Tuning an antibody Fv against an Alteromonadaceae GAF domain

A glutamate sits amid the helical face of this target, a GAF domain-containing protein from Alteromonadaceae, with methionines and phenylalanines nearby and lysines on a neighbouring helix. All structures and outcomes here are computed predictions, not measurements.

Target: MEVGIKFPDFPKNETDRLLALYKLDILDTAPEARFDYITKKVKKYFDVSYVLVTIIDKERQWFKSCQGIELSETSRDISFCGHAINYNNIFYVPNALADERFFDNPLVLNEPYVRFYAGVPLIIFGEYAIGTLCLIDDQPRVLSDADLDMLQEFANMVIFEIEQREVERAKHP

Starting Fv: VH: EVQLVESGGGLIQPGGSLRLSCAASGLDLEFFDMHWVRQAPGKGLEWVSVLINEDIGYYADSVKGRFTISRNNSKNTLYLQMNSLRAEDTAIYYCARLFTTNIASWGQGTLVTVSS VL: DIQMTQSPSSVSASVGDRVTITCRASQGIYDRLAWYQQKPGKAPQLLIYAASNLASGVPPRFSGSGSGTDFTLTITSLQPEDFASYYCQQGKYLRSVTFGGGTKVEIK

Co-folded model of the target and the binder:
């Protein structure tokens, strides 16, 4: 029986965050090479089970890019990325079984048996976090400071691609 | 520590061609967008080109159709093929990582002089 | 393309002075603005990213501010090693990057 699952808090700016997200017109769109090339390189670099570009909608976590798993979305309530968007920095859980927020989470207790999570909030144009670039593994991991810096650099590339996608769309009224 | 070392500059006549190289160490080029930036003598910085992680090149209008950016990941080397060179292409050419805080770097530059 | 107008083109200052350099974008670029320092005969080095964040190793006498179209680089208590050229770069269009014209900070 699942009792005391910690659901992600809503950011203070959730209404404005959702408006900014919807302006990007990115939810429920087809896969794009501009994101898949990055997630493939990230997976090669870190050698983790799963790499995702996630978008945190009102009630769901939707996946713009996935490496290692074939899913399109989950509930926001059980997501690690729903927690991650409340931070300005990398959200890092080296062992989910040892973390009081996640030890009883459905994704930890059941397949895919998450043990390691690291997610960088995708803060678009310096305004709002719309989702994450995240690493997931079924084994605990410790990231060095250099690894965390590198994950941030890959996240900057995802941020750049989202921003350029929006710039390109704005040029076609 | 990241080091970028440009080479292949020199004196060339108008209409000629050169290929610049940028050898990287401490940074695996295959993972990052890479730029070329040039600086004419006594002048400011001018962006030339970027190679994005899909190996697609984008170019300043002043060099479009004449310059081609590429890389060889096994040699960890970025290239700029410059054709139909003009006097106004005379500059120091830098390879650079322009959009980062922790592994941002510029090479020392290589001089290209285009004159009769 | 986004034009970046940087001013002044040069400034003469003494050690200990406060120096302010401005950069104006031809359209809104949010906080997508970087500042570079270039010493004579050397490559540029990143100083400020995202308008206001100091790059690693940059002393706290440097600060950046602004958003939208108007940006400022400030050097408090100018030091001998700060005599250099400074450039802004817009980071909104990274597939068509543009720089400001530069500001040369010279010793008086």
């Amino acid at each position: 029986m699942e009792v005391g699952i910690k659901f992600p808090d809503f950011p203070k700016n959730e209404t404005d965050r959702l408006l900014a997200l919807y302006k990007l017109d990115i939810l429920d769109t087809a896969p794009e090479a501009r994101f898949d090339y990055i997630t493939k390189k990230v997976k090669k670099y870190f050698d983790v089970s799963y790499v995702l570009v996630t978008i945190i909608d009102k009630e769901r976590q939707w996946f713009k890019s996935c490496q290692g798993i074939e899913l399109s979305e989950t509930s926001r309530d059980i997501s690690f990325c729903g927690h991650a968007i409340n931070y300005n920095n990398i959200f890092y859980v080296p062992n989910a079984l040892a973390d009081e927020r996640f030890f009883d989470n459905p994704l930890v207790l059941n397949e895919p048996y998450v043990r390691f999570y690291a997610g960088v909030p995708l803060i678009i144009f310096g305004e709002y976090a719309i989702g994450t670039l995240c690493l997931i593994d079924d084994q605990p991991r410790v990231l060095s400071d250099a690894d965390l810096d590198m994950l941030q650099e890959f996240a900057n590339m995802v941020i750049f691609e989202i921003e350029q996608r929006e710039v390109e769309r704005a040029k076609h009224p | 520590e990241v080091q970028l070392v440009e080479s292949g500059g020199g004196l060339i006549q108008p209409g000629g061609s050169l290929r610049l190289s940028c050898a990287a160490s401490g940074l695996d080029l295959e993972f990052f967008d890479m730029h070329w930036v040039r600086q004419a003598p006594g002048k400011g910085l001018e962006w030339v080109s970027v190679l994005i992680n899909e190996d697609i090149g984008y170019y300043a209008d002043s060099v479009k159709g004449r310059f081609t950016i590429s890389r060889n990941n096994s040699k960890n080397t970025l290239y700029l093929q410059m054709n139909s060179l003009r006097a106004e292409d005379t500059a120091i050419y830098y390879c650079a990582r322009l959009f980062t805080t922790n592994i941002a770097s510029w090479g020392q530059g290589t001089l290209v002089t285009v004159s009769s | 393309d986004i034009q970046m107008t940087q001013s002044p083109s040069s400034v003469s200052a003494s050690v200990g002075d406060r120096v302010t350099i401005t950069c104006r974008a031809s359209q809104g670029i949010y906080d997508r603005l970087a500042w570079y320092q270039q010493k004579p005969g050397k490559a540029p080095q990143l100083l400020i990213y995202a308008a206001s964040n100091l790059a690693s190793g940059v002393p706290p006498r440097f600060s950046g501010s602004g958003s939208g179209t108007d940006f400022t680089l400030t050097i408090t208590s100018l030091q001998p090693e700060d005599f250099a050229s400074y450039y802004c770069q817009q980071g909104k269009y990274l597939r068509s990057v543009t720089f400001g014209g530069g500001t040369k900070v010279e010793i008086k």

Numbering is sequential along each chain. HC and LC mark the antibody's heavy and light chains, and unprefixed residues belong to the target. That glutamate is Glu153. The baseline is the best design so far.

The first variant is HC F32Y + HC E54D + HC F99L + LC Y93N. HC Phe32 lies against Met150 and Met157, HC Glu54 against Arg34 and Tyr37, HC Phe99 against Phe160, and LC Tyr93 against Val167 and Lys171. The predicted hold on the target tightens, making this the baseline. The pose shifts: HC Tyr32 keeps Met150, HC Leu99 meets Glu153, and HC Thr100 gains hydrogen bonds to Glu153 and Asn156. HC Asp54 and LC Asn93 touch little. Shortening HC Glu54 may ease repulsion from Glu161, though no mutation is isolated.

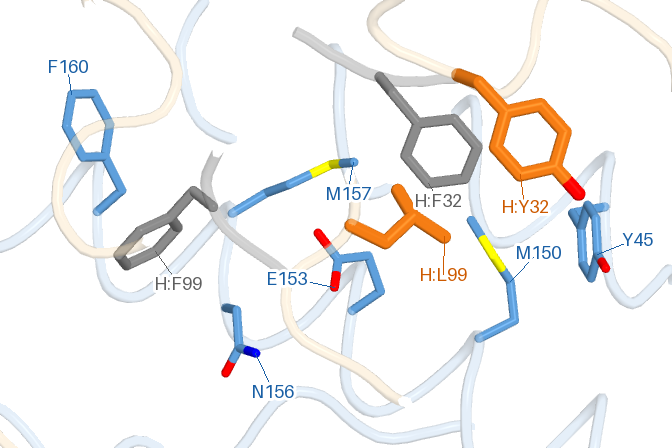
HC F32Y and HC F99L near Met150, Glu153 and Phe160, with old side chains gray, new ones orange and target residues blue. Throughout, dashed lines are the polar contacts of just the one model drawn; some don't hold up in repeat predictions, and the text doesn't count them.

In HC E30I + HC F31I, the glutamate being replaced pairs with Lys44, and the phenylalanine rests on Lys41, Lys44 and Tyr45. Predicted affinity is lost. Both isoleucines contact Lys44 and make backbone hydrogen bonds to Lys41, but that probably cannot repay losing a salt bridge and a broad ring.

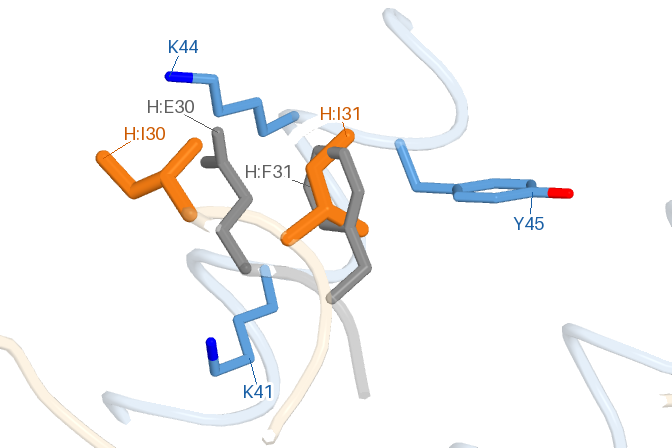
HC E30I and HC F31I beside Lys41, Lys44 and Tyr45.

HC Y32S + HC L99Q + HC T100I + LC Y30H changes, respectively, the contacts with Met150, Glu153, the Glu153/Asn156 pair and the Phe125/Gly126 loop. The baseline is predicted to remain the better binder. HC Gln99 hydrogen-bonds to Glu153 and LC His30 to the Phe125 backbone, but HC Ser32 loses Met150 and HC Ile100 loses the threonine's hydrogen bonds. Those losses plausibly dominate.

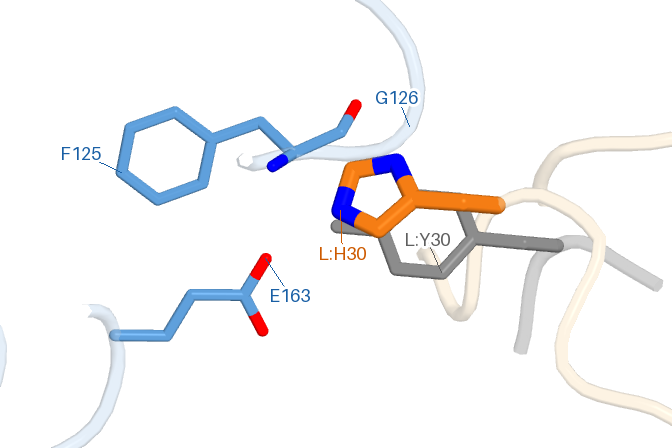
LC Y30H with Phe125, Gly126 and Glu163.

HC F31L + HC T101L replaces the ring on Lys41, Lys44 and Tyr45, and a threonine touching Asp149, Gln152 and Glu153. This binder is predicted to stick far worse. HC Leu31 keeps only Lys44, while HC Leu101 barely reaches the helix and loses the backbone hydrogen bond to Glu153. Two patches thus appear to weaken at once.

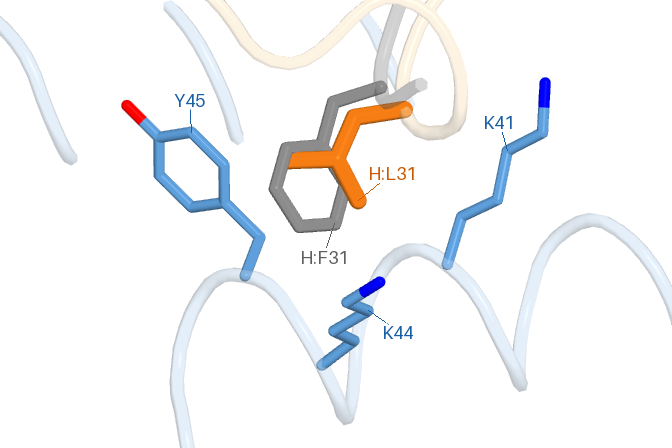
HC F31L against Lys41, Lys44 and Tyr45.

HC N102R + LC N93H alters residues that only graze Asp149 and Phe160, respectively. The variant gives a predicted affinity loss. HC Arg102 forms a salt bridge with Asp149, and LC His93 stays marginal, so the contacts don't explain the drop.

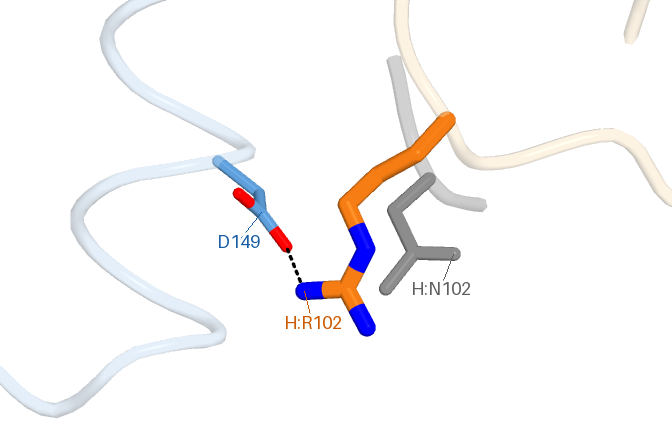
HC N102R beside Asp149.

HC I52G + HC I103G removes one side chain with no steady target contact and another that brushes Ala146 and Asp149. It is predicted to benefit binding and becomes the baseline. Neither glycine contacts the target steadily, but HC Glu30 gains a salt bridge and backbone hydrogen bond to Lys41, while LC Arg32 loses its salt bridge to Glu163. Less bulk may let the loops settle differently.

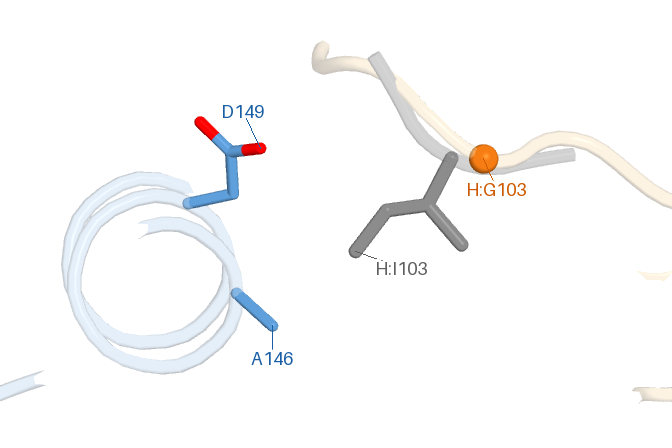
HC I103G near Ala146 and Asp149.

Next is HC F31L + HC Y32R + HC D54G + HC N102P. The old residues contact, in order, Lys44 and Tyr45, Met150, Tyr37, and, faintly, Asp149. The modelled hold is looser. HC Arg32 pairs with Glu153 and HC Leu31 packs on Lys41 and Tyr45, but HC Gly54 and HC Pro102 barely touch. The cost may lie in HC Glu30 losing its Lys41 salt bridge and HC Thr100 its backbone bond to Glu153.

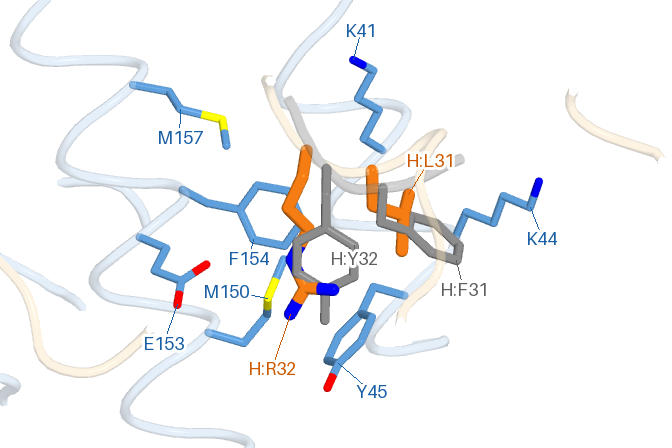
HC F31L and HC Y32R among Lys41, Tyr45, Met150 and Glu153.

In HC N102P + LC Y30M, the asparagine skims Asp149, while the tyrosine covers Phe125 and Gly126 and hydrogen-bonds to Glu163. Much predicted affinity is lost. LC Met30 keeps the loop contacts but not Glu163. HC Pro102 may distort CDR-H3, since HC Thr100 loses its bond to Asn156 and HC Thr101 leaves Gln152.

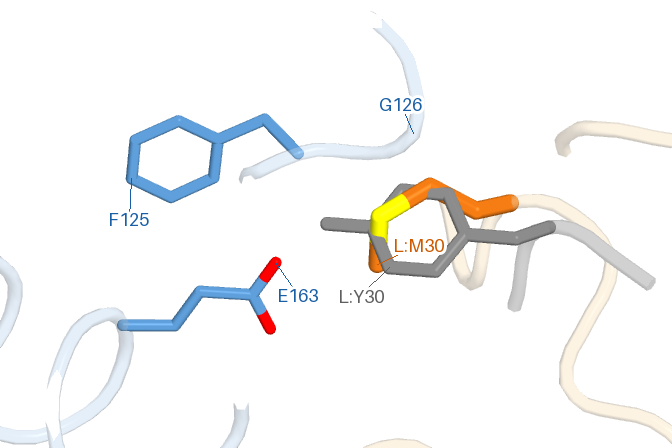
LC Y30M with Phe125, Gly126 and Glu163.

HC Y32W + HC T100I changes the tyrosine on Met150 and the threonine bonded to Glu153 and Asn156. The baseline is predicted to be the better binder by far. HC Trp32 spreads over Met150, Glu153 and Met157, yet HC Ile100 makes no steady contact and HC Thr101 loses its backbone bond to Glu153. Extra packing seems a poor substitute for that polar network.

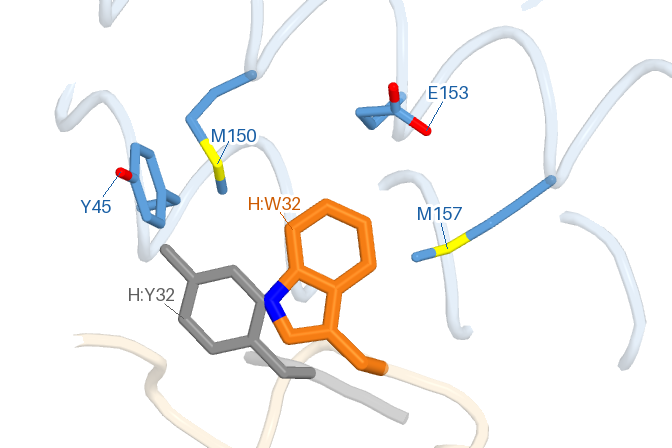
HC Y32W with Met150, Glu153 and Met157.

HC F31D + HC D54G replaces the ring on Lys44 and Tyr45 and the aspartate on Tyr37. This binder is expected to stick far worse. It adopts a different pose, with HC Asp31 bonding to Lys41 and Tyr37, and HC Gly54 disengaged. The ring may help hold the original orientation.

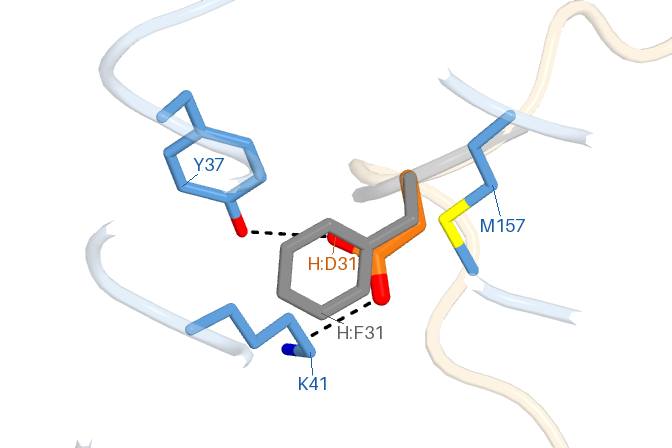
HC F31D near Tyr37, Lys41 and Met157, with the old binder laid onto the new pose.

HC D33N + LC G91A changes an aspartate grazing Met157 and a glycine with no steady target contact. The variant gives a predicted affinity gain and is carried forward. Neither new residue adds contacts, but HC Phe31 now packs on Lys41 and Phe154, and HC Thr100 on Asn156, although LC Tyr30 loses Glu163. Removing a negative charge near this acidic helix may help, as may alanine stiffening CDR-L3.

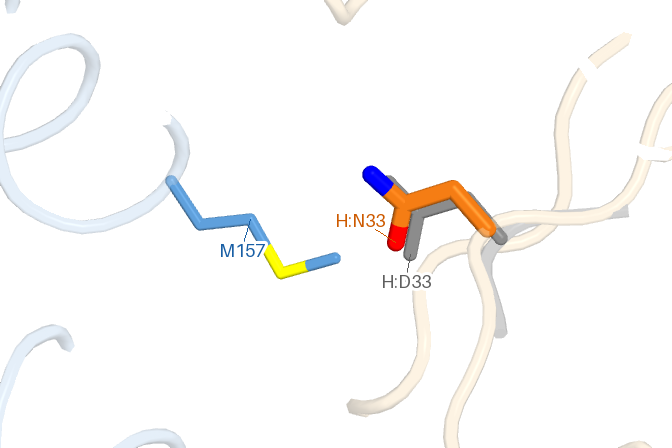
HC D33N beside Met157.

HC T100P + LC N93G replaces the threonine bonded to Glu153 and Asn156, and an asparagine barely touching Phe160. It is predicted to be strongly detrimental to binding. HC Pro100 only brushes Asn156, and LC Gly93 remains peripheral. Proline has neither a hydroxyl nor a backbone NH, which likely explains the vanished hydrogen bonds.

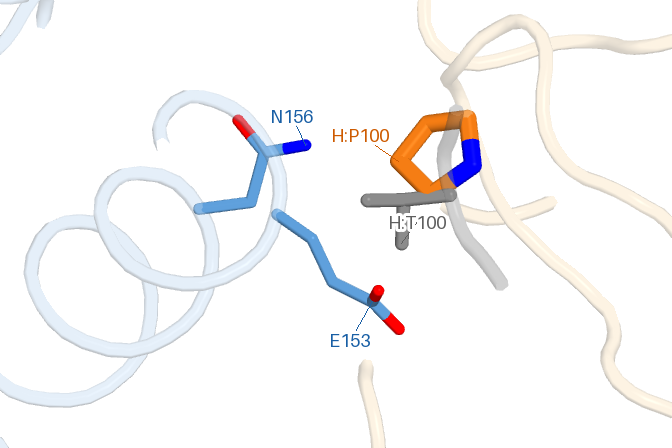
HC T100P with Glu153 and Asn156.

In HC L99M + HC N102R, the leucine rests on Glu153 and the asparagine grazes Asp149. The predicted hold stays about as it was, so the baseline stands. HC Met99 packs much like leucine, and HC Arg102 again pairs with Asp149. A salt bridge at the rim may barely repay the cost of shedding water.

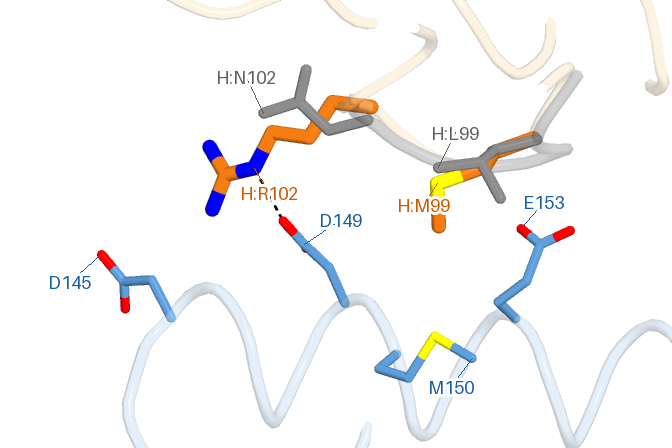
HC L99M and HC N102R near Asp149, Met150 and Glu153.

LC Y30W + LC R95K changes the tyrosine on Phe125 and Gly126, and an arginine that lies on Phe160 and pairs with Glu161. Predicted affinity is lost. LC Trp30 touches Phe125 and Glu163, while LC Lys95 keeps Phe160 but drops the salt bridge. HC Thr100 also loses its backbone bond to Glu153 and its hold on Asn156, so the damage may be partly indirect.

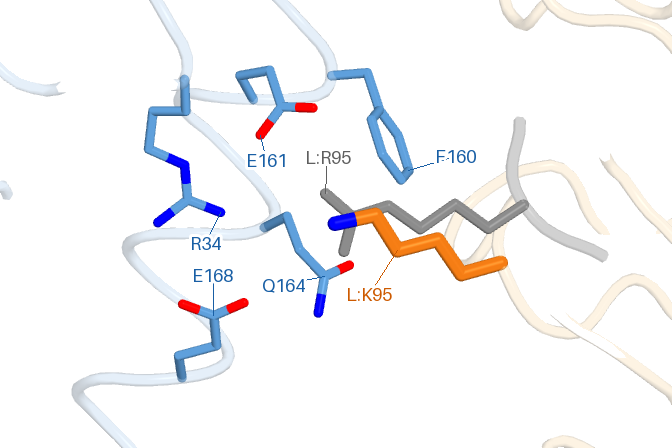
LC R95K among Arg34, Phe160 and Glu161.

The best design overall carries HC F32Y + HC D33N + HC I52G + HC E54D + HC F99L + HC I103G + LC G91A + LC Y93N. It is predicted to bind far better than the start, with a confidently modelled interface.

Final Fv: VH: EVQLVESGGGLIQPGGSLRLSCAASGLDLEFYNMHWVRQAPGKGLEWVSVLGNDDIGYYADSVKGRFTISRNNSKNTLYLQMNSLRAEDTAIYYCARLLTTNGASWGQGTLVTVSS VL: DIQMTQSPSSVSASVGDRVTITCRASQGIYDRLAWYQQKPGKAPQLLIYAASNLASGVPPRFSGSGSGTDFTLTITSLQPEDFASYYCQQAKNLRSVTFGGGTKVEIK

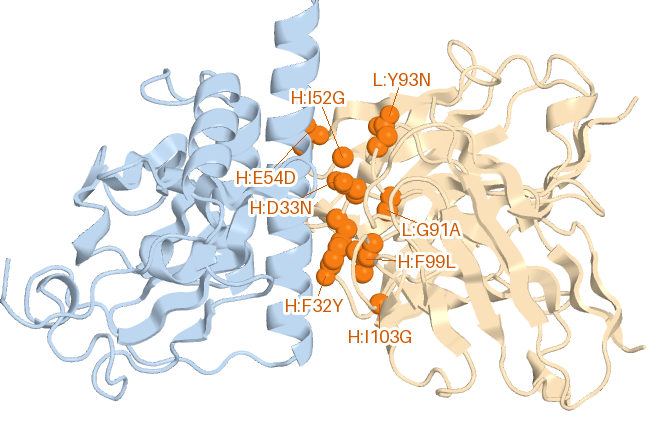
The final complex, with the target pale blue, the binder pale orange and side chains that differ from the start as orange spheres.

The predictions favor small hydrogen-bonding residues, HC Thr100 and HC Thr101, against Glu153 and Asn156. At the lysine patch they favor an acid at HC 30 and a phenylalanine at HC 31 spanning Lys41, Lys44, Tyr45 and Phe154. Tyrosines suit Met150 and the Phe125 loop, while LC Leu94 covers Met157 and Phe160, and LC Arg95 and LC Arg32 complement Glu161 and Glu163. Since mutations always come in groups, these preferences are inferences. The predictions argue against bulky hydrophobes or proline at HC 100 to 102, against giving up the HC Phe31 ring, and against adding salt bridges at the expense of the central hydrogen bonds.